Interviewer: The target is a 4Fe-4S ferredoxin-type domain-containing protein from Flavobacteriales.

Target sequence: MFIISFQRKKCIGCNYCIESSPLHFKMSKTDGKSFLLNSIKKKNFYILKTNNYFTYLKCKIASTICPVNIIKLFYINCFIKN

Starting antibody Fv: VH: QVQLQESGPGLVKPSETLSLTCTVSGFSLSKYGVHWVRQAPGKGLEWLGVIFTDGFANYNTPFTSRLTISVDTSKNQFSLKLSSVTAADTAVYYCARDDRTPLAHWGQGTLVTVSS VL: EIVLTQSPDFQSVTPKEKVTITCRASQSPYYLLHWYQQKPDQSPKLLIKHASTLESGIPSRFSGSGSGTDFTLTINSLEAEDAATYYCQQDYSKVPTFGQGTKLEIK

Backbone model:
Amino acid sequence: MFIISFQRKKCIGCNYCIESSPLHFKMSKTDGKSFLLNSIKKKNFYILKTNNYFTYLKCKIASTICPVNIIKLFYINCFIKN
Amino acid sequence: QVQLQESGPGLVKPSETLSLTCTVSGFSLSKYGVHWVRQAPGKGLEWLGVIFTDGFANYNTPFTSRLTISVDTSKNQFSLKLSSVTAADTAVYYCARDDRTPLAHWGQGTLVTVSS
Amino acid sequence: EIVLTQSPDFQSVTPKEKVTITCRASQSPYYLLHWYQQKPDQSPKLLIKHASTLESGIPSRFSGSGSGTDFTLTINSLEAEDAATYYCQQDYSKVPTFGQGTKLEIK
């Protein structure tokens, strides 16, 4: 399972992630910040969980280009003990 | 310390299956996948594929019919099998941890020679 | 598939000189372009990530620059230990690819 984490509160509204990954990031009309599609809010973060490797690759572009470094990528296998 | 170590037979006959293992330590298999990269003697680097510990794998296009990458989480081992080998498959084979982007943790490599 | 073409293939250089190695991509990998150093009988060592970010523990004489399809690795004041082969690599596409390599030798 791949996880995309987006700390939206720190978004500066530059649109770089939207331009680079338009299938996964959209502009919010309410405040002009980016929004991670199909994500769930957990405290200060918006979390997208997916088993789609190509979704993970596309969000990697957005993570790399983000000037405030608020898009993070993780892999987790919940069936393996640490 | 993050460690990866490749091991394998060193010599494989043409038409047979090349089998390698990558034994890992110092990181959680629940959080990282592994890539395989090879290098023919005196040549450049060639990416082979990546596997994640749920079994998802993505392969370089020329290898999709011959290459299988797998994981045994109980042994901290990733494995590579390449079928129907020829002299063109002679190379040093590396495993590397998926550090998201780019590859920062590599094994030392193991030479596999395909010869009669 | 993104093809990476390095230039030059080989260069013989004097210590303390500035060295420039180029990498040209067949299509833009954005900032997902990285540089590795490989010495004989060793695994590749990451030098520069994301076009221009120096990897922790790498000497500051190494730097990366570029955008679009043209990228550059610079070694400012070459040292004898920098004799190695250098590779650019992209991981923007589904299949990561490497440049063909640039071998540096010390005169």

Designer: Every structure and outcome here is a computed prediction, and none has been tested experimentally.

Interviewer: Numbering each chain sequentially, how does the first mutant fare, with heavy-chain F52Y and T53F in CDR-H2?

Designer: It ranks far lower than the start, which remains the running best. Heavy-chain Phe52 nestles against target Phe2, Tyr53 and Tyr75, while heavy-chain Thr53 hydrogen-bonds to target Tyr75 and Asn77 through both backbone and side chain. The mutant has no reliable bound arrangement. Burying a new hydroxyl or replacing a small polar residue with a ring could each be responsible.

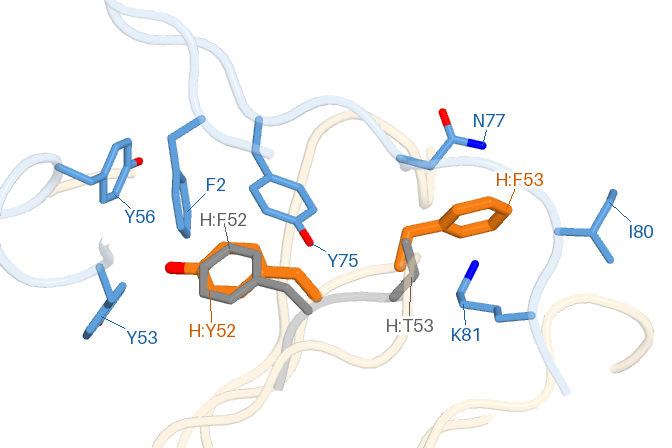
Heavy-chain F52Y and T53F near target Phe2, Tyr53, Tyr75 and Asn77, with old side chains gray, new ones orange and target residues blue. Here and below, any dashes link polar atoms that lie close in one sampled model; a bond that most other predictions lack is treated as absent in the text.

Interviewer: What about heavy-chain K31N in CDR-H1 with light-chain P29V in CDR-L1?

Designer: Predicted binding is improved, and both mutations enter the running best. Heavy-chain Lys31 only grazes target Tyr75, whereas the shorter asparagine hydrogen-bonds to its backbone. Heavy-chain Asp98 also gains a hydrogen bond to target Tyr56. Light-chain position 29 makes no lasting target contact either way, so the asparagine seems the likelier contributor, but no mutant separates the two.

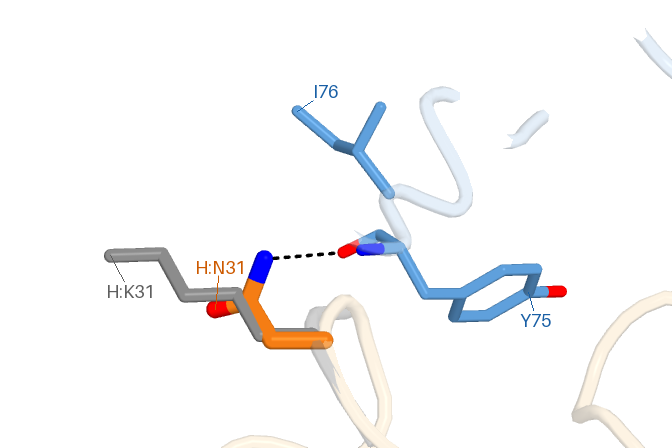
Heavy-chain K31N beside target Tyr75 and Ile76.

Interviewer: And heavy-chain S30I, next door in CDR-H1?

Designer: Computed binding goes down. Isoleucine keeps the serine's backbone hydrogen bond with target Asn77 and its contact with Ile80, and adds packing against target Ile76 and Asn77. Elsewhere some packing appears, while heavy-chain Thr53 loses touch with target Ile80. These contacts don't clearly explain the loss.

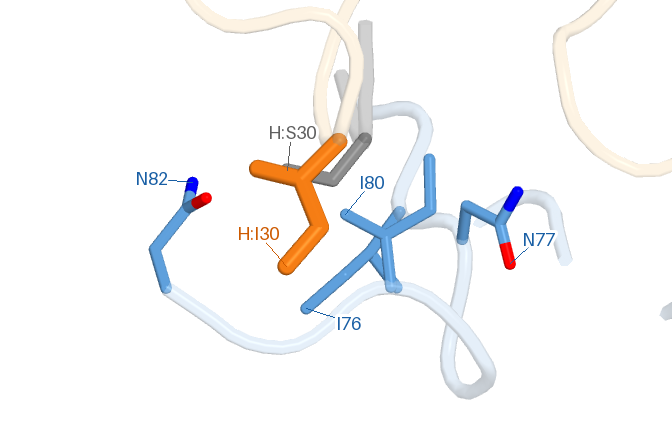
Heavy-chain S30I with target Ile76, Asn77, Ile80 and Asn82.

Interviewer: Back in CDR-H2, what does heavy-chain T53Y do alone?

Designer: It brings a large predicted loss. The threonine hydrogen-bonds to target Tyr75 and Asn77 and lies against Ile80; with tyrosine, the antibody cannot be placed with any certainty. My inference is that a ring is too big where the loop's backbone comes so close to the target.

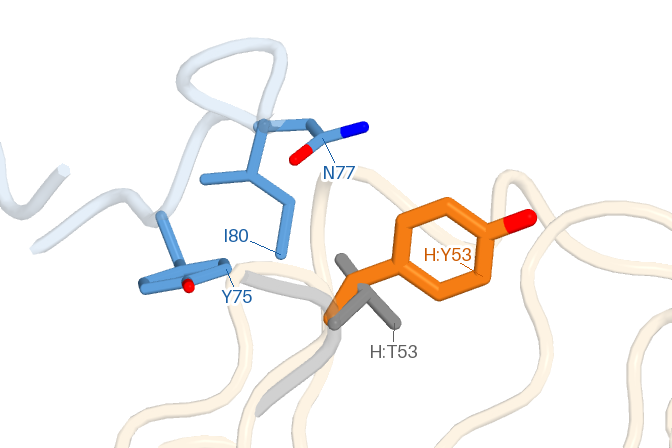
Heavy-chain T53Y with target Tyr75, Asn77 and Ile80.

Interviewer: How does light-chain K94R in CDR-L3 compare?

Designer: It ranks higher and becomes the running best. Lysine and arginine both rest against Phe54 and Leu57 on a target helix, and light-chain Tyr31 loses its packing with target Ile65. The flat guanidinium group may suit the aromatic surface better, though the contacts show no clear reason for the gain.

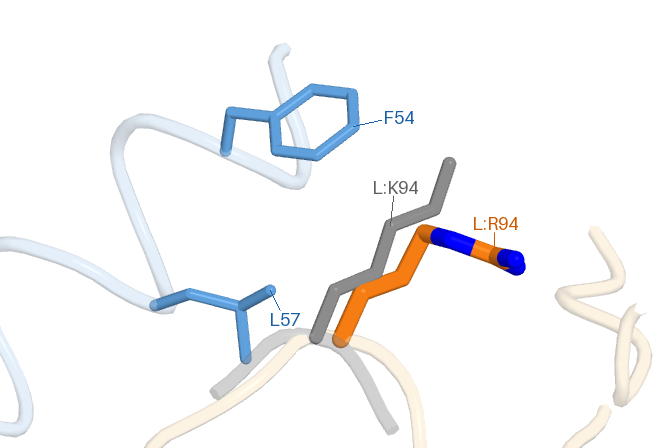
Light-chain K94R beside target Phe54 and Leu57.

Interviewer: What happens with light-chain L32F in CDR-L1?

Designer: The modelled interface deteriorates sharply. Leucine fits against target Ile61 and Thr64, and the phenylalanine mutant finds no dependable binding position. Both side chains are hydrophobic, so the larger, rigid shape is probably the difficulty.

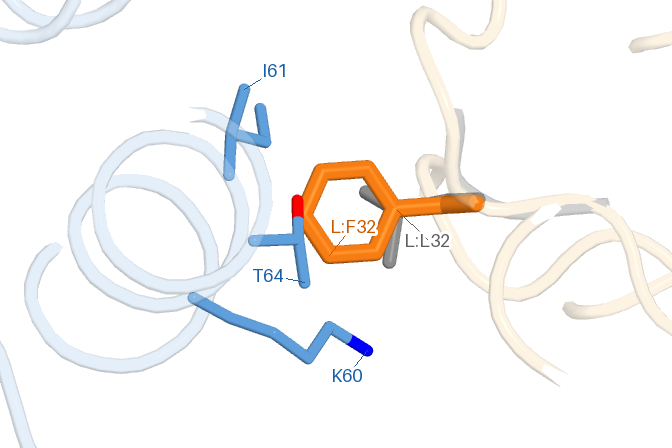
Light-chain L32F, laid onto the earlier design's pose, with target Lys60, Ile61 and Thr64.

Interviewer: Suppose heavy-chain S28H in CDR-H1 is combined with light-chain R94Y in CDR-L3?

Designer: That mutant ranks far lower. In the running best, heavy-chain Ser28 just brushes target Asn82, while light-chain Arg94 lies along target Phe54 and Leu57. Either new ring might fit poorly, but the mutant's geometry is too uncertain to say which.

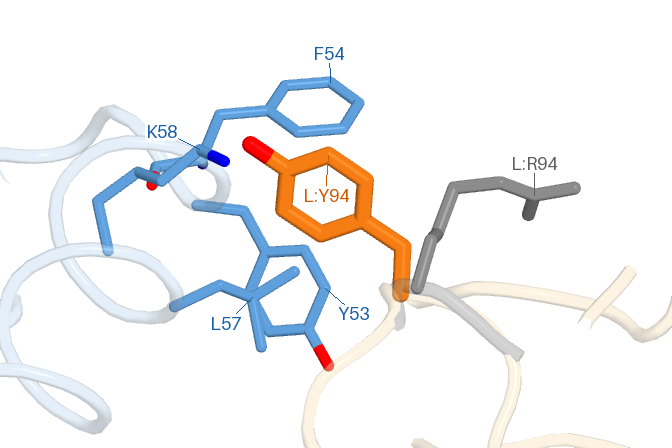
Light-chain R94Y, overlaid on the earlier design's pose, with target Tyr53, Phe54, Leu57 and Lys58.

Interviewer: How about heavy-chain T53I in CDR-H2?

Designer: Predicted binding is greatly reduced, and no trustworthy complex emerges. Isoleucine branches like threonine, but is larger and lacks the hydroxyl that bonds to target Asn77. Together with the aromatic replacements, this suggests that the position needs something both small and polar.

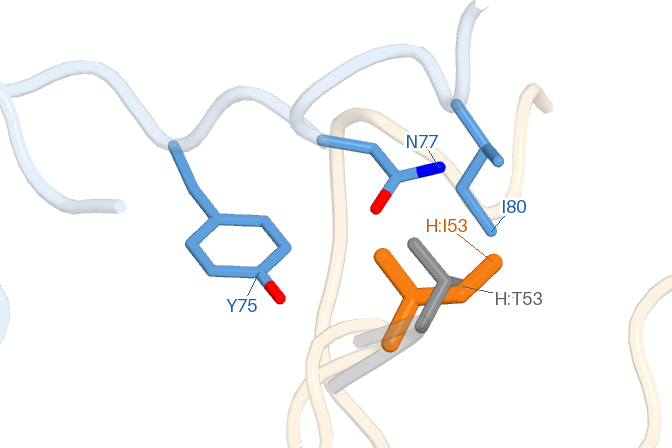
Heavy-chain T53I with target Tyr75, Asn77 and Ile80.

Interviewer: And the neighbouring mutation, heavy-chain D54E?

Designer: Computed binding goes down steeply. The aspartate hydrogen-bonds to target Tyr75 through its backbone and side chain, while the glutamate mutant has no settled placement. The charge is the same, so the extra methylene presumably upsets a close fit.

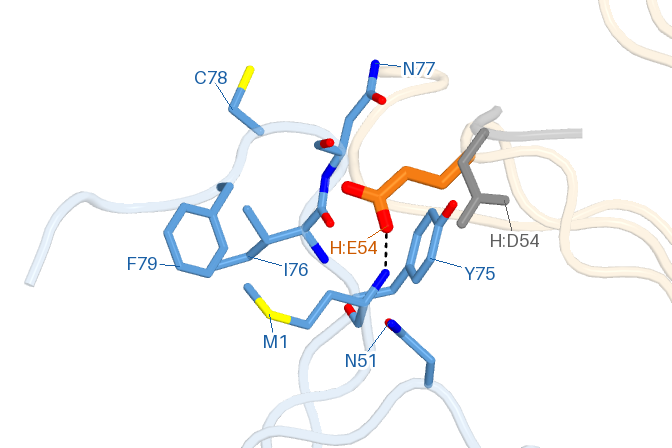
Heavy-chain D54E with target residues including Met1, Tyr75 and Asn77.

Interviewer: What is the result of light-chain Y30S in CDR-L1?

Designer: A large predicted loss. The tyrosine reaches target Ser20 and Ile65, both in helices. Serine is probably too short to span that surface, although the mutant's own contacts cannot be read reliably.

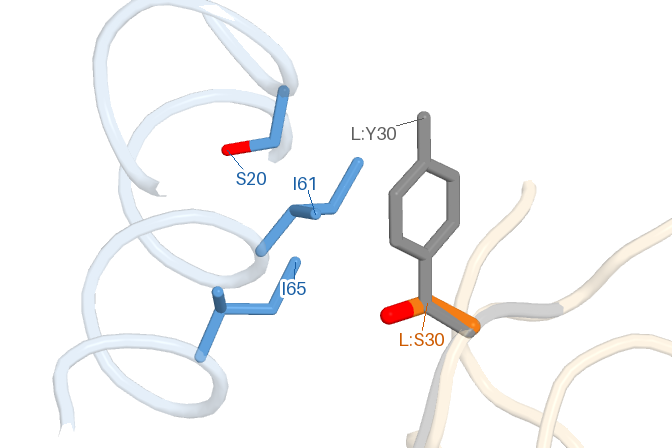
Light-chain Y30S, laid onto the earlier design's pose, with target Ser20, Ile61 and Ile65.

Interviewer: In the same loop, where does light-chain L32V rank?

Designer: Lower than the running best. Valine still touches target Thr64 but no longer reaches Ile61, and a new hydrogen bond from heavy-chain Ser30 to target Asn82 apparently doesn't compensate. With phenylalanine seemingly too bulky and valine too short, leucine looks well matched to this spot.

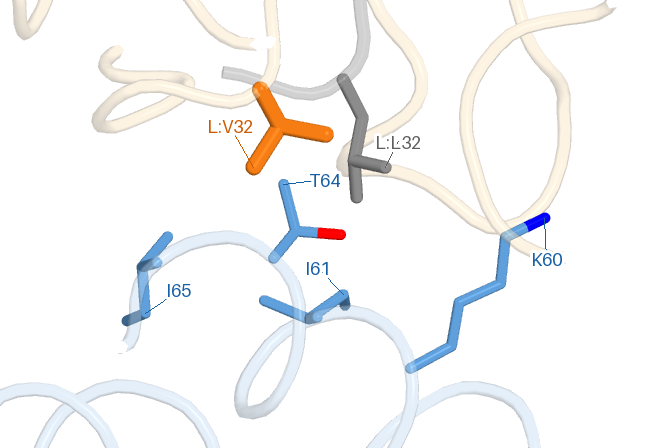
Light-chain L32V with target Lys60, Ile61, Thr64 and Ile65.

Interviewer: What does heavy-chain D54S do in CDR-H2?

Designer: Predicted binding is reduced. Serine keeps both kinds of hydrogen bond to target Tyr75, and heavy-chain Arg100 gains one to the backbone of target Leu73, so the contacts leave the drop unexplained. Given the glutamate result, a short side chain may preserve the geometry, with aspartate's charge adding something further.

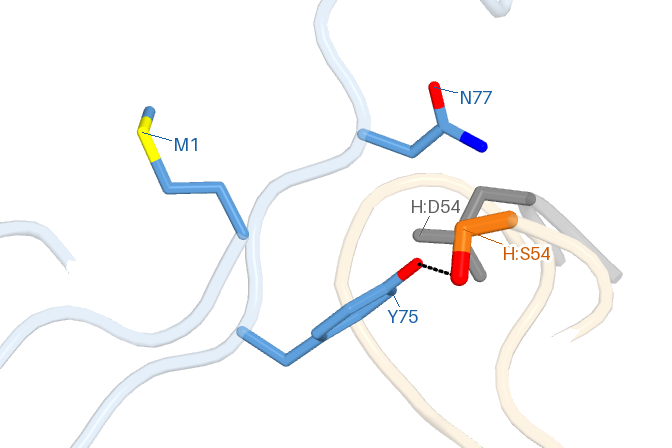
Heavy-chain D54S with target Met1, Tyr75 and Asn77.

Interviewer: Moving to CDR-H3, what about heavy-chain R100L?

Designer: The modelled interface deteriorates badly. Arginine leans on Phe74 in a target strand, and with leucine the binding arrangement is unresolved. Leucine might seem a natural partner for a phenyl ring, but arginine's reach or polar tip may matter more here.

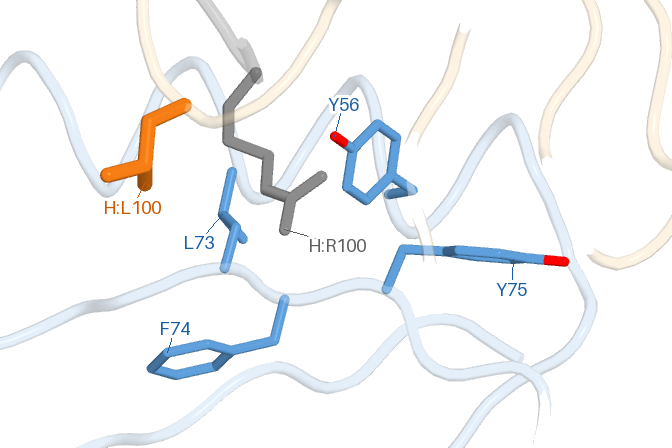
Heavy-chain R100L, overlaid on the earlier design's pose, with target Tyr56, Leu73, Phe74 and Tyr75.

Interviewer: And heavy-chain D98M in CDR-H3 together with light-chain H50K in CDR-L2?

Designer: The pair ranks far lower. Heavy-chain Asp98 has only marginal contact with target Tyr56 in the running best, and light-chain His50 sits against target Thr64. The mutant gives no credible complex. Removing a negative charge and adding a positive one could be unfavorable near target Lys60, but neither mutation is examined alone.

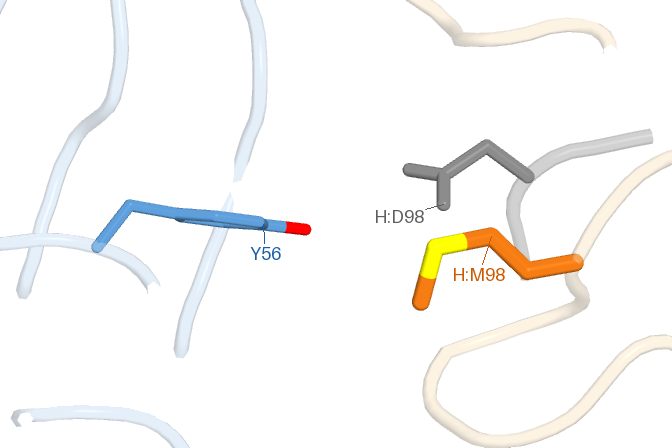
Heavy-chain D98M, laid onto the earlier design's pose, with target Tyr56.

Interviewer: How does light-chain Y31I in CDR-L1 fare?

Designer: Computed binding goes up, and the mutation joins the running best. The tyrosine only skims target Ile65, whereas isoleucine settles against both Thr64 and Ile65. A compact, branched hydrophobic group seems to suit this helical patch better than a long ring with a polar tip.

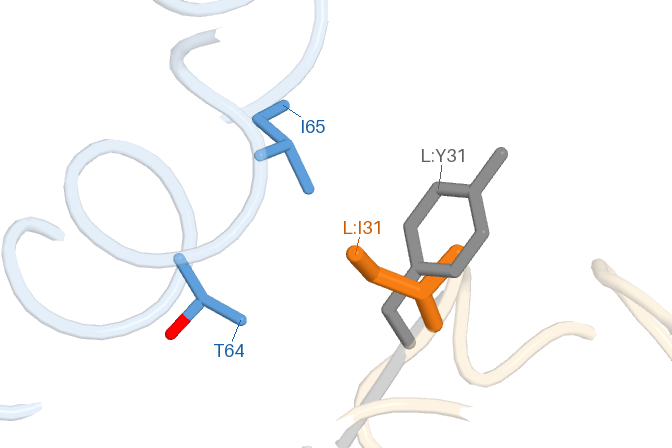
Light-chain Y31I beside target Thr64 and Ile65.

Interviewer: What about the same exchange in CDR-H1, heavy-chain Y32I?

Designer: There it causes a large predicted loss, leaving the antibody's placement uncertain. This tyrosine hardly meets target Tyr75, so direct contact doesn't account for the result. Its ring may support the shape of the heavy-chain loops.

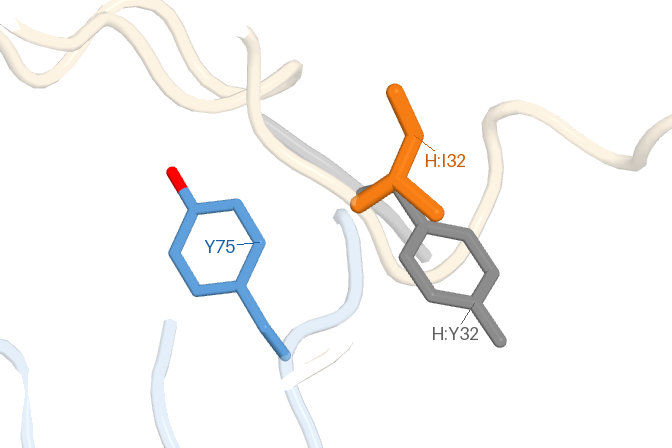
Heavy-chain Y32I beside target Tyr75.

Interviewer: What follows from light-chain D91N in CDR-L3?

Designer: It ranks lower. Asparagine keeps the backbone hydrogen bond to target Lys60 but loses aspartate's salt bridge, and heavy-chain Thr101 loses its contact with that lysine too. Since asparagine and aspartate are nearly the same size, the missing charge is the likely cause.

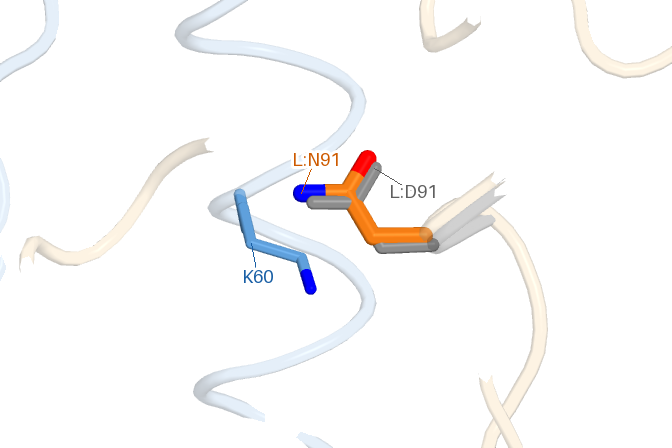
Light-chain D91N beside target Lys60.

Interviewer: And heavy-chain F52W in CDR-H2 with light-chain D91A in CDR-L3?

Designer: Predicted binding is severely reduced, with no well-defined complex. Tryptophan may crowd the space that phenylalanine fills among target Phe2, Tyr53 and Tyr75, and alanine cannot form the salt bridge to target Lys60. Their shares of the loss can't be separated.

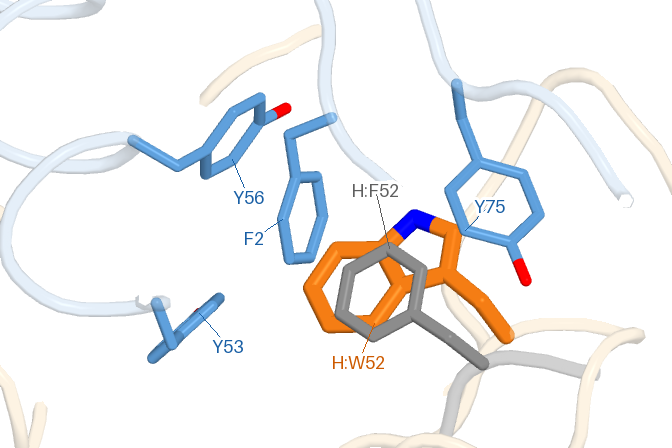
Heavy-chain F52W with target Phe2, Tyr53, Tyr56 and Tyr75.

Interviewer: Which design ranks highest overall?

Designer: The one carrying heavy-chain K31N and light-chain P29V, Y31I and K94R, which ranks far higher than the start.

Its sequence is: VH: QVQLQESGPGLVKPSETLSLTCTVSGFSLSNYGVHWVRQAPGKGLEWLGVIFTDGFANYNTPFTSRLTISVDTSKNQFSLKLSSVTAADTAVYYCARDDRTPLAHWGQGTLVTVSS VL: EIVLTQSPDFQSVTPKEKVTITCRASQSVYILLHWYQQKPDQSPKLLIKHASTLESGIPSRFSGSGSGTDFTLTINSLEAEDAATYYCQQDYSRVPTFGQGTKLEIK

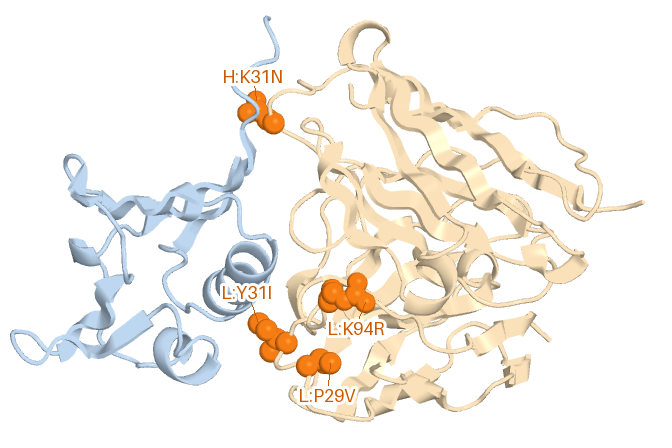
The whole final complex, with the target pale blue, the binder pale orange and side chains that differ from the start as orange spheres.

Interviewer: So what does this target want from a binder?

Designer: Around target Tyr75 and Asn77, the predictions favor short, polar side chains: heavy-chain Ser30, Asn31, Thr53 and Asp54. Beside them, heavy-chain Phe52 meets the aromatic cluster of target Phe2, Tyr53 and Tyr75.

On the helical surface, they favor a negative charge at light-chain position 91 for target Lys60, and medium-sized aliphatic residues, light-chain Ile31 and Leu32, against target Ile61, Thr64 and Ile65. They also prefer light-chain Tyr30 reaching target Ser20, and light-chain Arg94 along target Phe54 and Leu57.

They argue against added bulk at heavy-chain positions 30, 53 and 54, resizing light-chain Leu32, shrinking light-chain Tyr30, or neutralizing heavy-chain Asp54 or light-chain Asp91. They also favor keeping heavy-chain Tyr32 and Arg100, where aliphatic replacements bring large predicted losses even though direct contact with the target is modest.